The target was a putative toxin-antitoxin system antitoxin component (TIGR02293 family) from Chromobacteriaceae, possibly a single domain of that protein.

Target sequence: MEASRFTPRSKTTPPPPRRKGGLQLDGLAKLLGQPLHSELELANSVADGLSTSLITNLGKAGLSRSELSFVIPERTLSHRIRKGEQLSRDESERGVRLANLLLLAEQVLGEQEIATAWLRQPLQRFAGASPLDTARTEQGARLVEALLLQIDEGYVA

Starting minibinder sequence: SEARLLRRALAAIRESNGPAIAEFRRREGSDDIEELLEFLGRRFPSLARVFARVAELYRRVRR

Modelled complex:
Amino acid sequence: MEASRFTPRSKTTPPPPRRKGGLQLDGLAKLLGQPLHSELELANSVADGLSTSLITNLGKAGLSRSELSFVIPERTLSHRIRKGEQLSRDESERGVRLANLLLLAEQVLGEQEIATAWLRQPLQRFAGASPLDTARTEQGARLVEALLLQIDEGYVA
Amino acid sequence: SEARLLRRALAAIRESNGPAIAEFRRREGSDDIEELLEFLGRRFPSLARVFARVAELYRRVRR
Repeated sequence: MEASRFTPRSKTTPPPPRRKGGLQLDGLAKLLGQPLHSELELANSVADGLSTSLITNLGKAGLSRSELSFVIPERTLSHRIRKGEQLSRDESERGVRLANLLLLAEQVLGEQEIATAWLRQPLQRFAGASPLDTARTEQGARLVEALLLQIDEGYVA
Repeated sequence: SEARLLRRALAAIRESNGPAIAEFRRREGSDDIEELLEFLGRRFPSLARVFARVAELYRRVRR
């Protein structure tokens, strides 16, 4: 099919099948509390600031208060809720980072409780840091994602 | 499939629990997956339910 001749991302062209380890827009949409139709739409929503409901939904998905405080301190969250404000761009980026890792870990390991347990356990490959601690930086999050994809594909010895 | 999920869960457990698995092998002289998961549940009580769920998956796949 030659759909790329006009607009590379035609809305009527079926998207390619998603790899299991790829970005999960449907899962993100549920955590964000808003529909998402593309990665570009996600990027724009993050740049504009996401709803504070992302924090509540991450908590329901199994993240602890300490882990949520990495995204946004509790006092700051309370202030934003009282004033009807959104998360900042940086808070939204950190929230989506954890949401992506949680969704990928759950997809790879099959259950939320197993996924969150793994994300909290120290790993020798991360110098004794847990995957969640390693993901406090974007570079670390990429390492965690790569490891989950390796587990998914069966390359981890 | 459940076999793939089991493989992934066991890989994640090995990645996270290398020293405890080595301890199990030294003390028990066993490679039994269910015995390992039971040992890990006693060693890390806060994760006992997680290891029990993996054991249930193992029994389903093994059958």

All structures and binding outcomes described here came from computation, not from experiment.

Trial 1 made two changes in the binder's first helix, A12V and N17G. A12 had rested against the target's L109 and W118, and N17 had formed a hydrogen bond with the target's Q121. Predicted binding was weaker than for the starting design, which remained the reference, the design to beat. The variant could not be placed reliably on the target. Glycine gave up the hydrogen-bonding side chain and may have loosened the helix, but the effects of the two changes could not be separated.

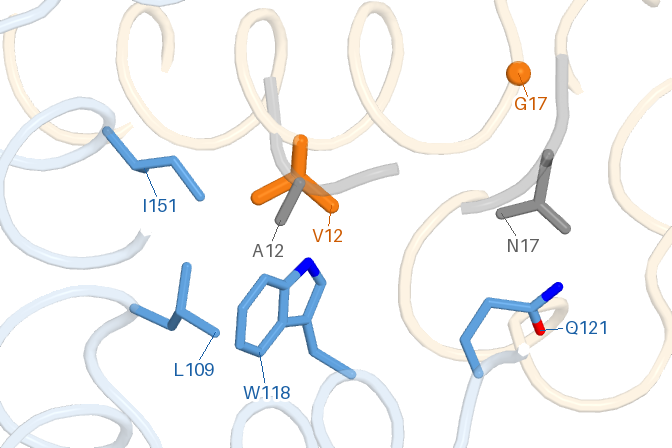
A12V and N17G are shown with target residues L109, W118, Q121 and I151, with old side chains in gray, new ones in orange and the target's residues in blue. In every panel, a dashed line is a polar contact in that particular model; the text follows the consensus of the predictions, so the two can differ.

Trial 2 introduced A20Y, farther along helix 1, where the alanine had no consistent contact with the target. The calculation disfavored the change, and it was dropped. No dependable binding arrangement emerged. The contacts offered no explanation, though a bulky ring might have disturbed the binder's own packing.

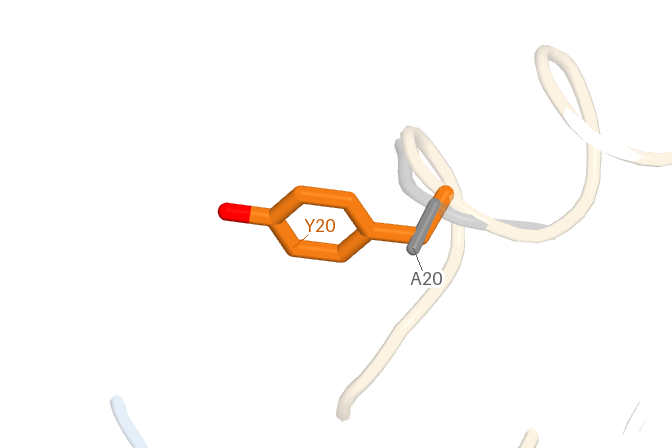
A20Y is shown on the reference's pose, with no target residue near enough to draw.

Trial 3 combined N17Q with R49G. N17 had been hydrogen-bonded to the target's Q121, while R49, in helix 3, had lain against the target's E113 and formed a salt bridge with it. The pair was predicted to impair binding and was discarded. The position of the bound variant was uncertain. Glutamine retained an amide, whereas glycine removed a charge pair and favors helices poorly, so R49G was the likelier, though unproven, cause.

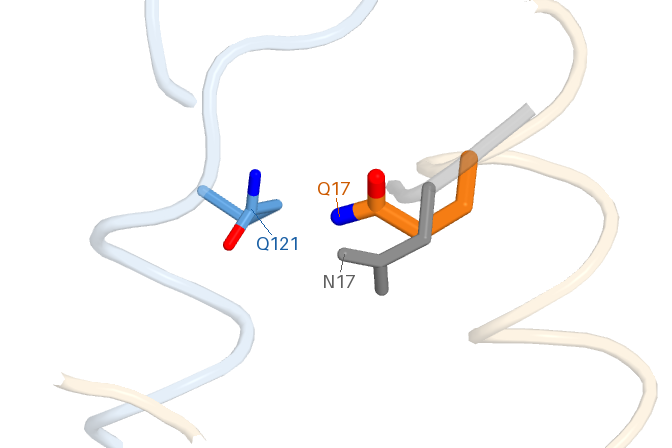
N17Q is shown beside the target's Q121.

In trial 4 the changes were R8E and R53G. The binder's R8 had leaned on the target's V108, I151 and D152, forming a salt bridge with D152 while also lying near the like-charged K20. R53, in helix 3, had formed salt bridges with the target's E111 and E113. Together the changes were computed to be unfavorable, and the reference stood. The model found no convincing complex. Plausibly, any relief near K20 was outweighed by placing a carboxylate beside D152, by stripping away the side chain at 53, or by both.

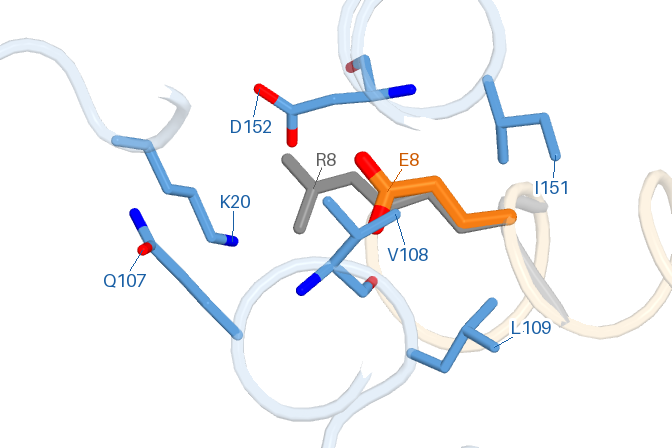
R8E is shown on the reference's pose with target residues K20, V108, I151 and D152 among those drawn.

Trial 5 paired A11G with R49E. The binder's A11 had only grazed the target's I151, and R49 had been the salt-bridge partner of the target's E113. These changes were predicted to weaken binding and were not kept. The variant had no well-defined placement. Glutamate at 49 would have turned attraction to E113 into repulsion, although glycine in helix 1 could also have contributed.

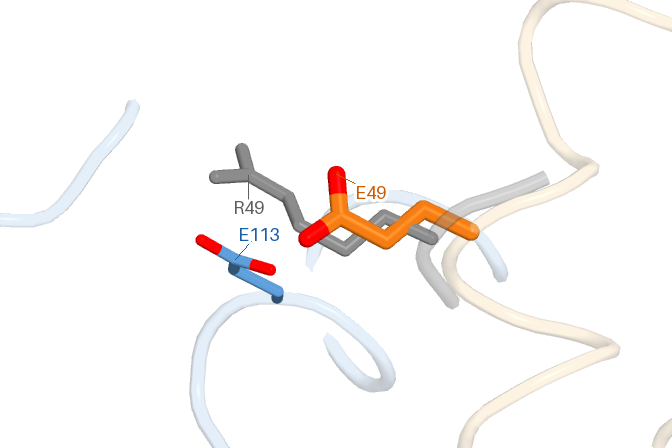
R49E is shown with the target's E113.

Trial 6 tested A12W and E15R. A12 had sat against the target's L109 and W118. E15 had contacted the target's L123 and L147 and formed a salt bridge with its R125. Predicted binding was weaker, so the starting design was still the reference. No trustworthy pose was obtained. Either change could have been responsible: tryptophan probably needed more room than position 12 offered, and arginine at 15 would have faced another positive charge.

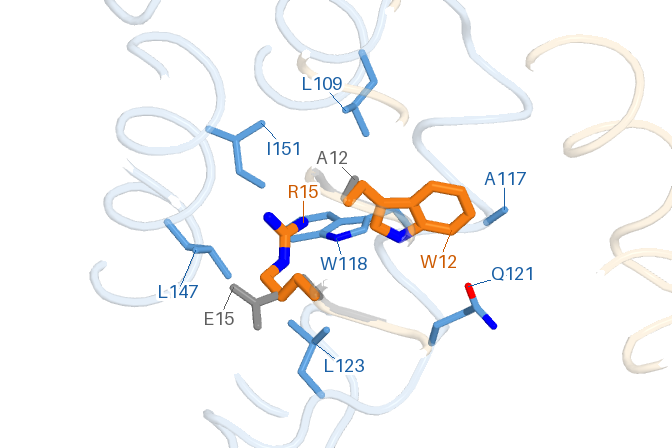
E15R and A12W are shown on the reference's pose, with target residues including L109, W118, L123 and L147.

Trial 7 brought together N17Q and F44Q. N17 had made its hydrogen bond to the target's Q121, and F44, in a binder loop, had made no regular target contact. The calculation strongly favored this variant, which became the reference.

Both new glutamines only brushed Q121. Elsewhere, the backbone of the binder's A12 gained a hydrogen bond to the target's W118 as the binder's S16 lost its own. The binder's R8 was no longer close to the target's K20, and the binder's L47 left the target's A117. The benefit may thus have come from a slight reseating of the binder rather than from the glutamines' own contacts. Neither change was tested alone, but N17Q, also present in trial 3, was evidently compatible with a better design.

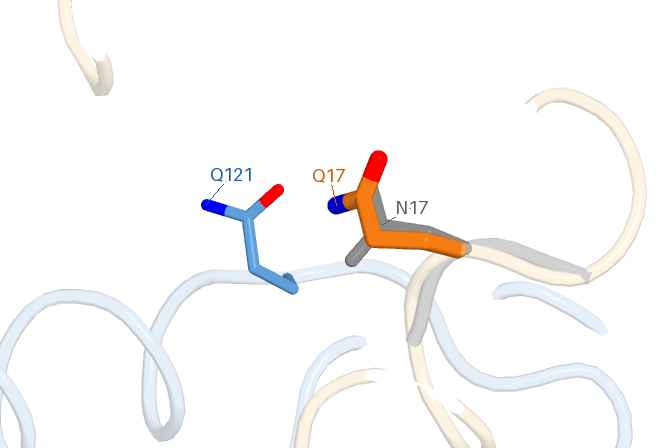
N17Q is shown with the target's Q121, with the earlier binder overlaid on the new pose.

Trial 8 made R7F and R25H, both in helix 1. R7 had lightly touched the target's stretch from I151 to G154, and R25 had no persistent target contact. Predicted binding was much weaker, and both changes were set aside. The variant could not be positioned with confidence. That stretch included the acidic D152 and E153, which probably suited arginine better than phenylalanine, but an effect of R25H could not be excluded.

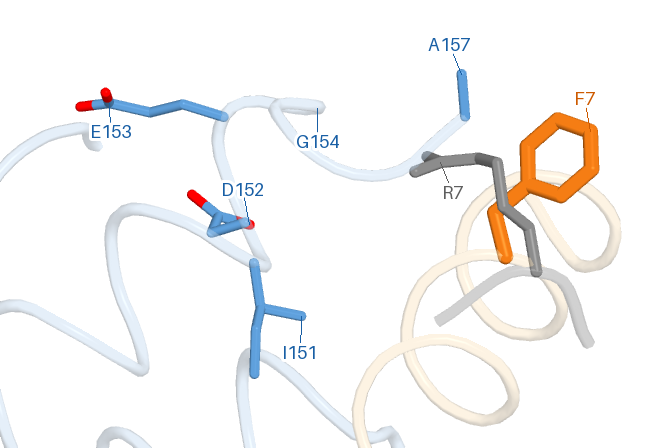
R7F is shown with the target's I151, D152, E153, G154 and A157.

Trial 9 made the single change A12N. The alanine had nestled against the target's L109 and W118, with its backbone hydrogen-bonded to W118. The change was predicted to impair binding severely and was rejected. No reliable complex was modelled. The likely reason was that a polar amide was forced against nonpolar side chains, where it would shed water without finding good hydrogen-bond partners.

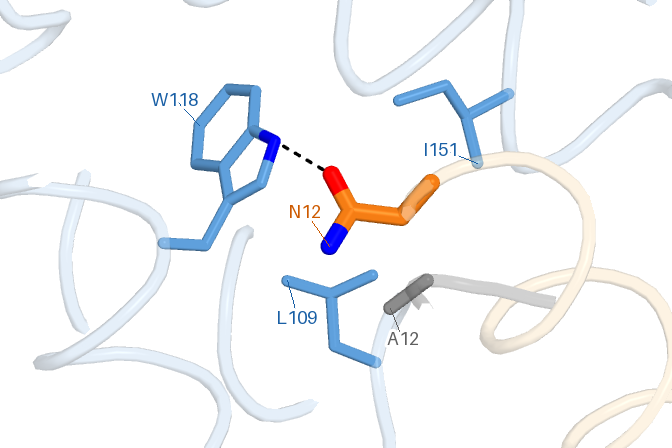
A12N is shown with the target's L109, W118 and I151.

Trial 10 combined E15R with I33L. In the reference, E15 had lain among the target's L123, R125, L147 and V156 and paired its charge with R125. I33, in helix 2, had no consistent target contact. The combination was computed to be highly unfavorable, leaving the reference unchanged. Its pose was again unresolved. Because I33L was conservative and E15R had also been part of trial 6, repulsion from R125 was the more plausible cause, although E15R was never isolated.

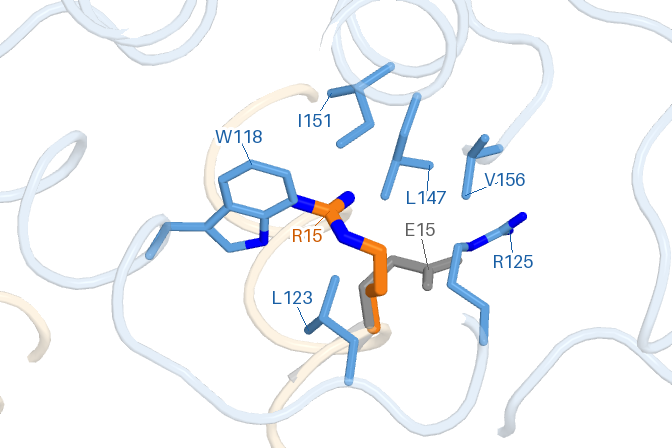
E15R is shown on the reference's pose, with target residues including L123, R125, L147 and V156.

Trial 11 changed two positions in helix 3, with S46D and R53M. S46 had made no lasting target contact, while R53 had formed salt bridges with the target's E111 and E113. Predicted binding was stronger, and both changes were carried forward in a new reference.

The binder's D46 likewise stayed clear of the target, but M53 lay against the target's E111, E113 and I114. Methionine's flexible, nonpolar chain may have gained more by covering I114 and the glutamates' carbon atoms than was lost in salt bridges, which are often worth little when exposed to water. An indirect contribution from S46D remained possible.

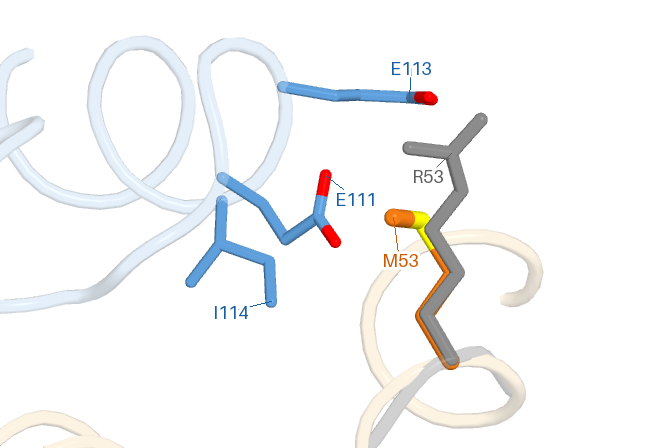
R53M is shown with the target's E111, E113 and I114.

Trial 12 introduced A11E and P19A in helix 1. A11 had made glancing contact with the target's I151 and A157, and P19 had no regular partner on the target. Predicted binding was essentially unchanged, so the reference was retained. The binder's E11 rested against the target's I151 and V156, while A19 stayed out of contact. Added contact brought no net gain, perhaps because a charged side chain was an indifferent match for those nonpolar residues.

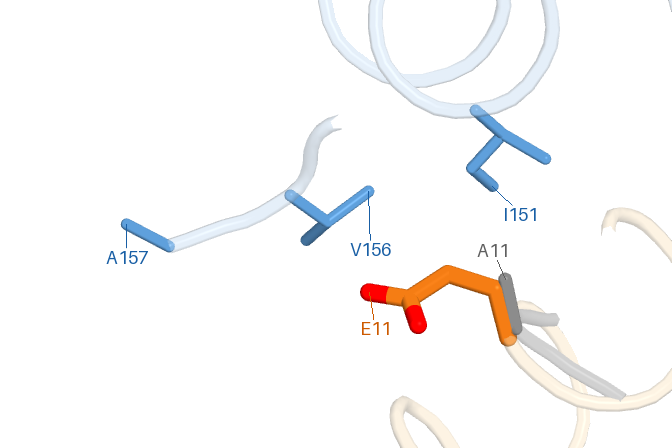
A11E is shown with the target's I151, V156 and A157.

Trial 13 tested G18P, at a helix 1 glycine that had no consistent contact with the target. The calculation strongly disfavored it, and the glycine stayed. No credible bound arrangement was found. Proline restricts the backbone and lacks an amide hydrogen, so it may have distorted the helix just beyond the binder's interface residues E15 and S16.

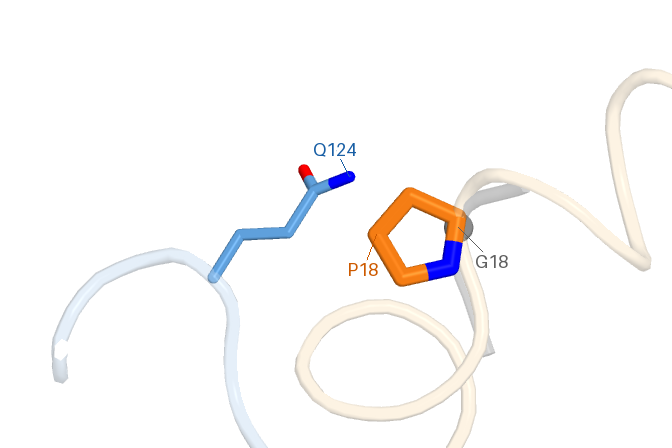
G18P is shown on the reference's pose with the target's Q124.

Trial 14 made A9Q, where the binder's alanine had only skimmed the target's L109. This was predicted to strengthen binding greatly, and the variant became the reference. Q9 formed a hydrogen bond to the backbone of L109, and the binder's L5 also settled against that leucine. Glutamine apparently had the reach and the polar tip to engage a backbone group that alanine could not, perhaps steadying this end of helix 1.

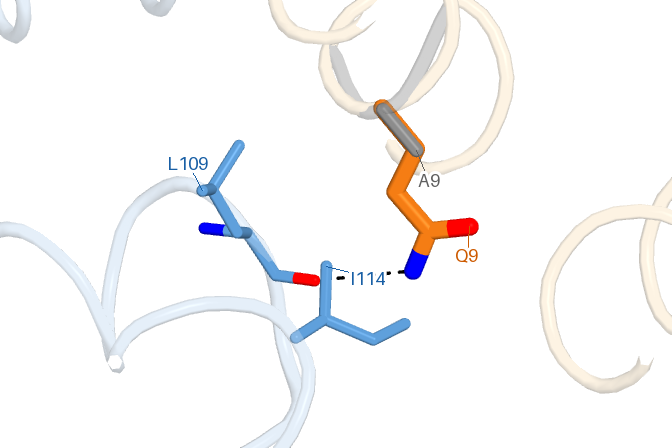
A9Q is shown with the target's L109 and I114.

Trial 15 tried A12V on its own. A12 had still been seated against the target's L109 and W118, with a backbone hydrogen bond to W118. The change was computed to be about neutral and was not adopted.

V12 kept the packing and also reached the target's I151, but the backbone hydrogen bond was no longer seen. The binder's E15 exchanged contact with the target's L147 for L123 and R125, and the binder's M53 picked up the target's E113. Gains and losses seemed to cancel. The site therefore appeared to accept a small nonpolar side chain, which cast more suspicion on N17G in trial 1, although the reference had since changed.

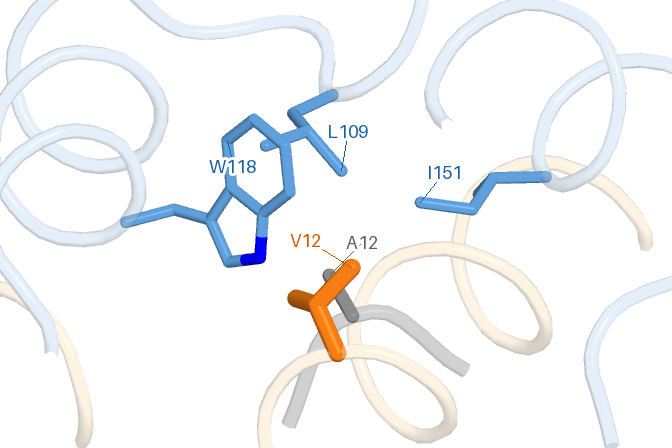
A12V is shown with the target's L109, W118 and I151.

In trial 16 the change was R14K, at a helix 1 arginine that had just brushed the target's A157. Predicted binding stayed about the same, and arginine was kept. The lysine made no sustained target contact. Preserving the charge while losing a marginal contact probably cost little.

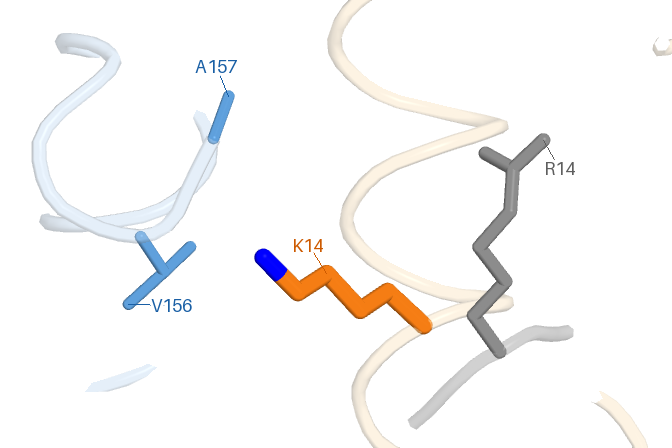
R14K is shown with the target's V156 and A157.

Trial 17 introduced V50R in helix 3, where the valine had fitted against the target's E113 and I114. The change was predicted to weaken binding sharply and was discarded. The model could not settle on a pose. Although the acidic E113 was close by, a long, charged side chain probably could not occupy the snug, partly nonpolar space that valine had filled.

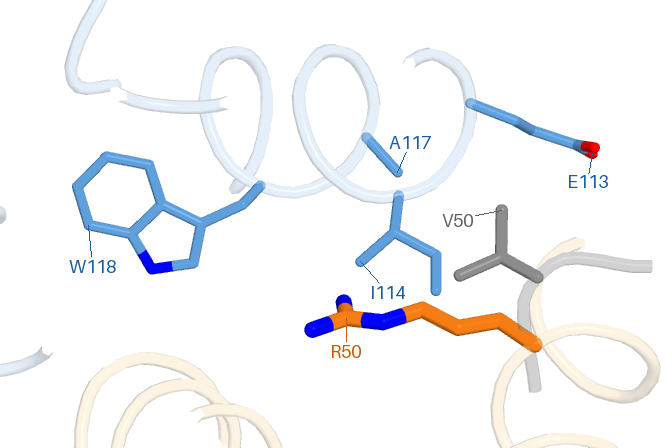
V50R is shown with the target's E113, I114, A117 and W118.

Trial 18 tested A11K. The binder's A11 had been in slight contact with the target's I151 and V156. Predicted binding was far weaker, and the reference held. The binder adopted a different pose, in which K11 had no consistent target contact. Size alone seemed an unlikely cause, since glutamate had been tolerated here in trial 12. The positive charge may have mattered, but the contacts did not show how.

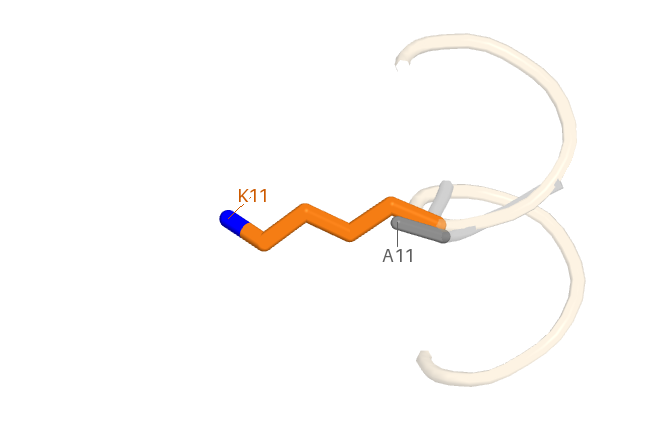
A11K is shown with the earlier binder overlaid on the new pose and no target residue close enough to draw.

Trial 19 combined Q9H with S16T. Q9 had been hydrogen-bonded to the backbone of the target's L109, and S16 had rested against the target's Q121. The pair was computed to be strongly unfavorable and was not kept.

H9 preserved the hydrogen bond and lay against the target's L109 and I114, while T16 touched the target's W118, Q121 and L123. However, the binder's L5, A12 and V50 lost their contacts with the target's G110, L109 and E113, respectively. The ring, the branched threonine or both may have propped the binder away from its established packing.

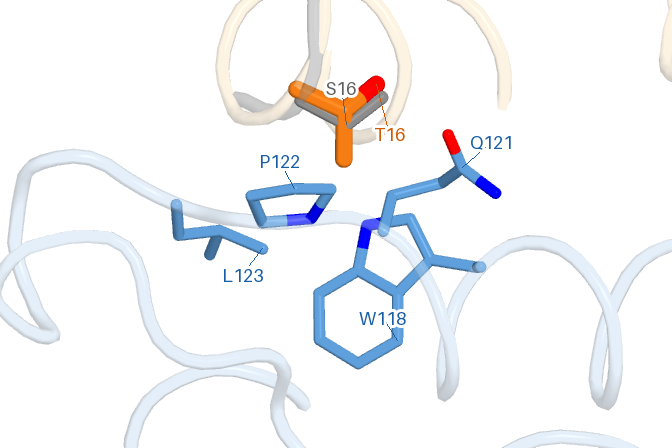
S16T is shown with the target's W118, Q121, P122 and L123.

The best design overall came from trial 14 and carried A9Q, N17Q, F44Q, S46D and R53M. Its predicted binding was much stronger than that of the starting design, and its interface was modelled with confidence.

Final sequence: SEARLLRRQLAAIRESQGPAIAEFRRREGSDDIEELLEFLGRRQPDLARVFAMVAELYRRVRR

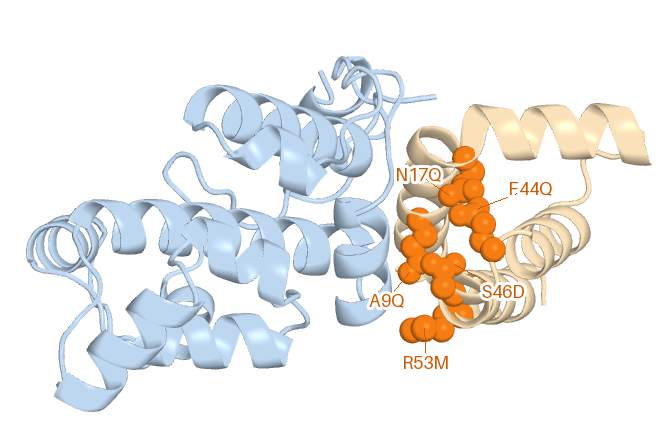
The whole final complex is shown with the target in pale blue, the binder in pale orange and the side chains that differ from the start as orange spheres.

The predictions favored a binder that met this target with helices 1 and 3. In helix 1, L5 covered the target's L109 and G110, and glutamine at 9, the clearest single gain, reached the backbone of L109. The binder's R7 hydrogen-bonded to the target's backbone at I151 and D152, while R8 bonded to the backbone of V108 and paired with D152. Position 12 suited a small nonpolar residue, alanine or valine, against the target's L109 and W118. Glutamate at 15 complemented the target's R125, and the small S16 lay against the target's Q121.

In helix 3, the favored arrangement was arginine at 49 facing the target's E113, a compact nonpolar residue at 50 against E113 and I114, and methionine at 53 over E111 and I114. Methionine 53 was favored together with D46, and the glutamines at 17 and 44 likewise only as a pair.

The calculations argued against asparagine at 12, arginine at 50, lysine at 11, proline at 18 and tyrosine at 20. Less directly, because the changes came in pairs, they also discouraged charge reversals at 8, 15 and 49, loss of arginine at 7, new helical glycines and tryptophan at 12. Extra contacts were not enough to improve predicted binding, particularly when they came at the expense of existing packing.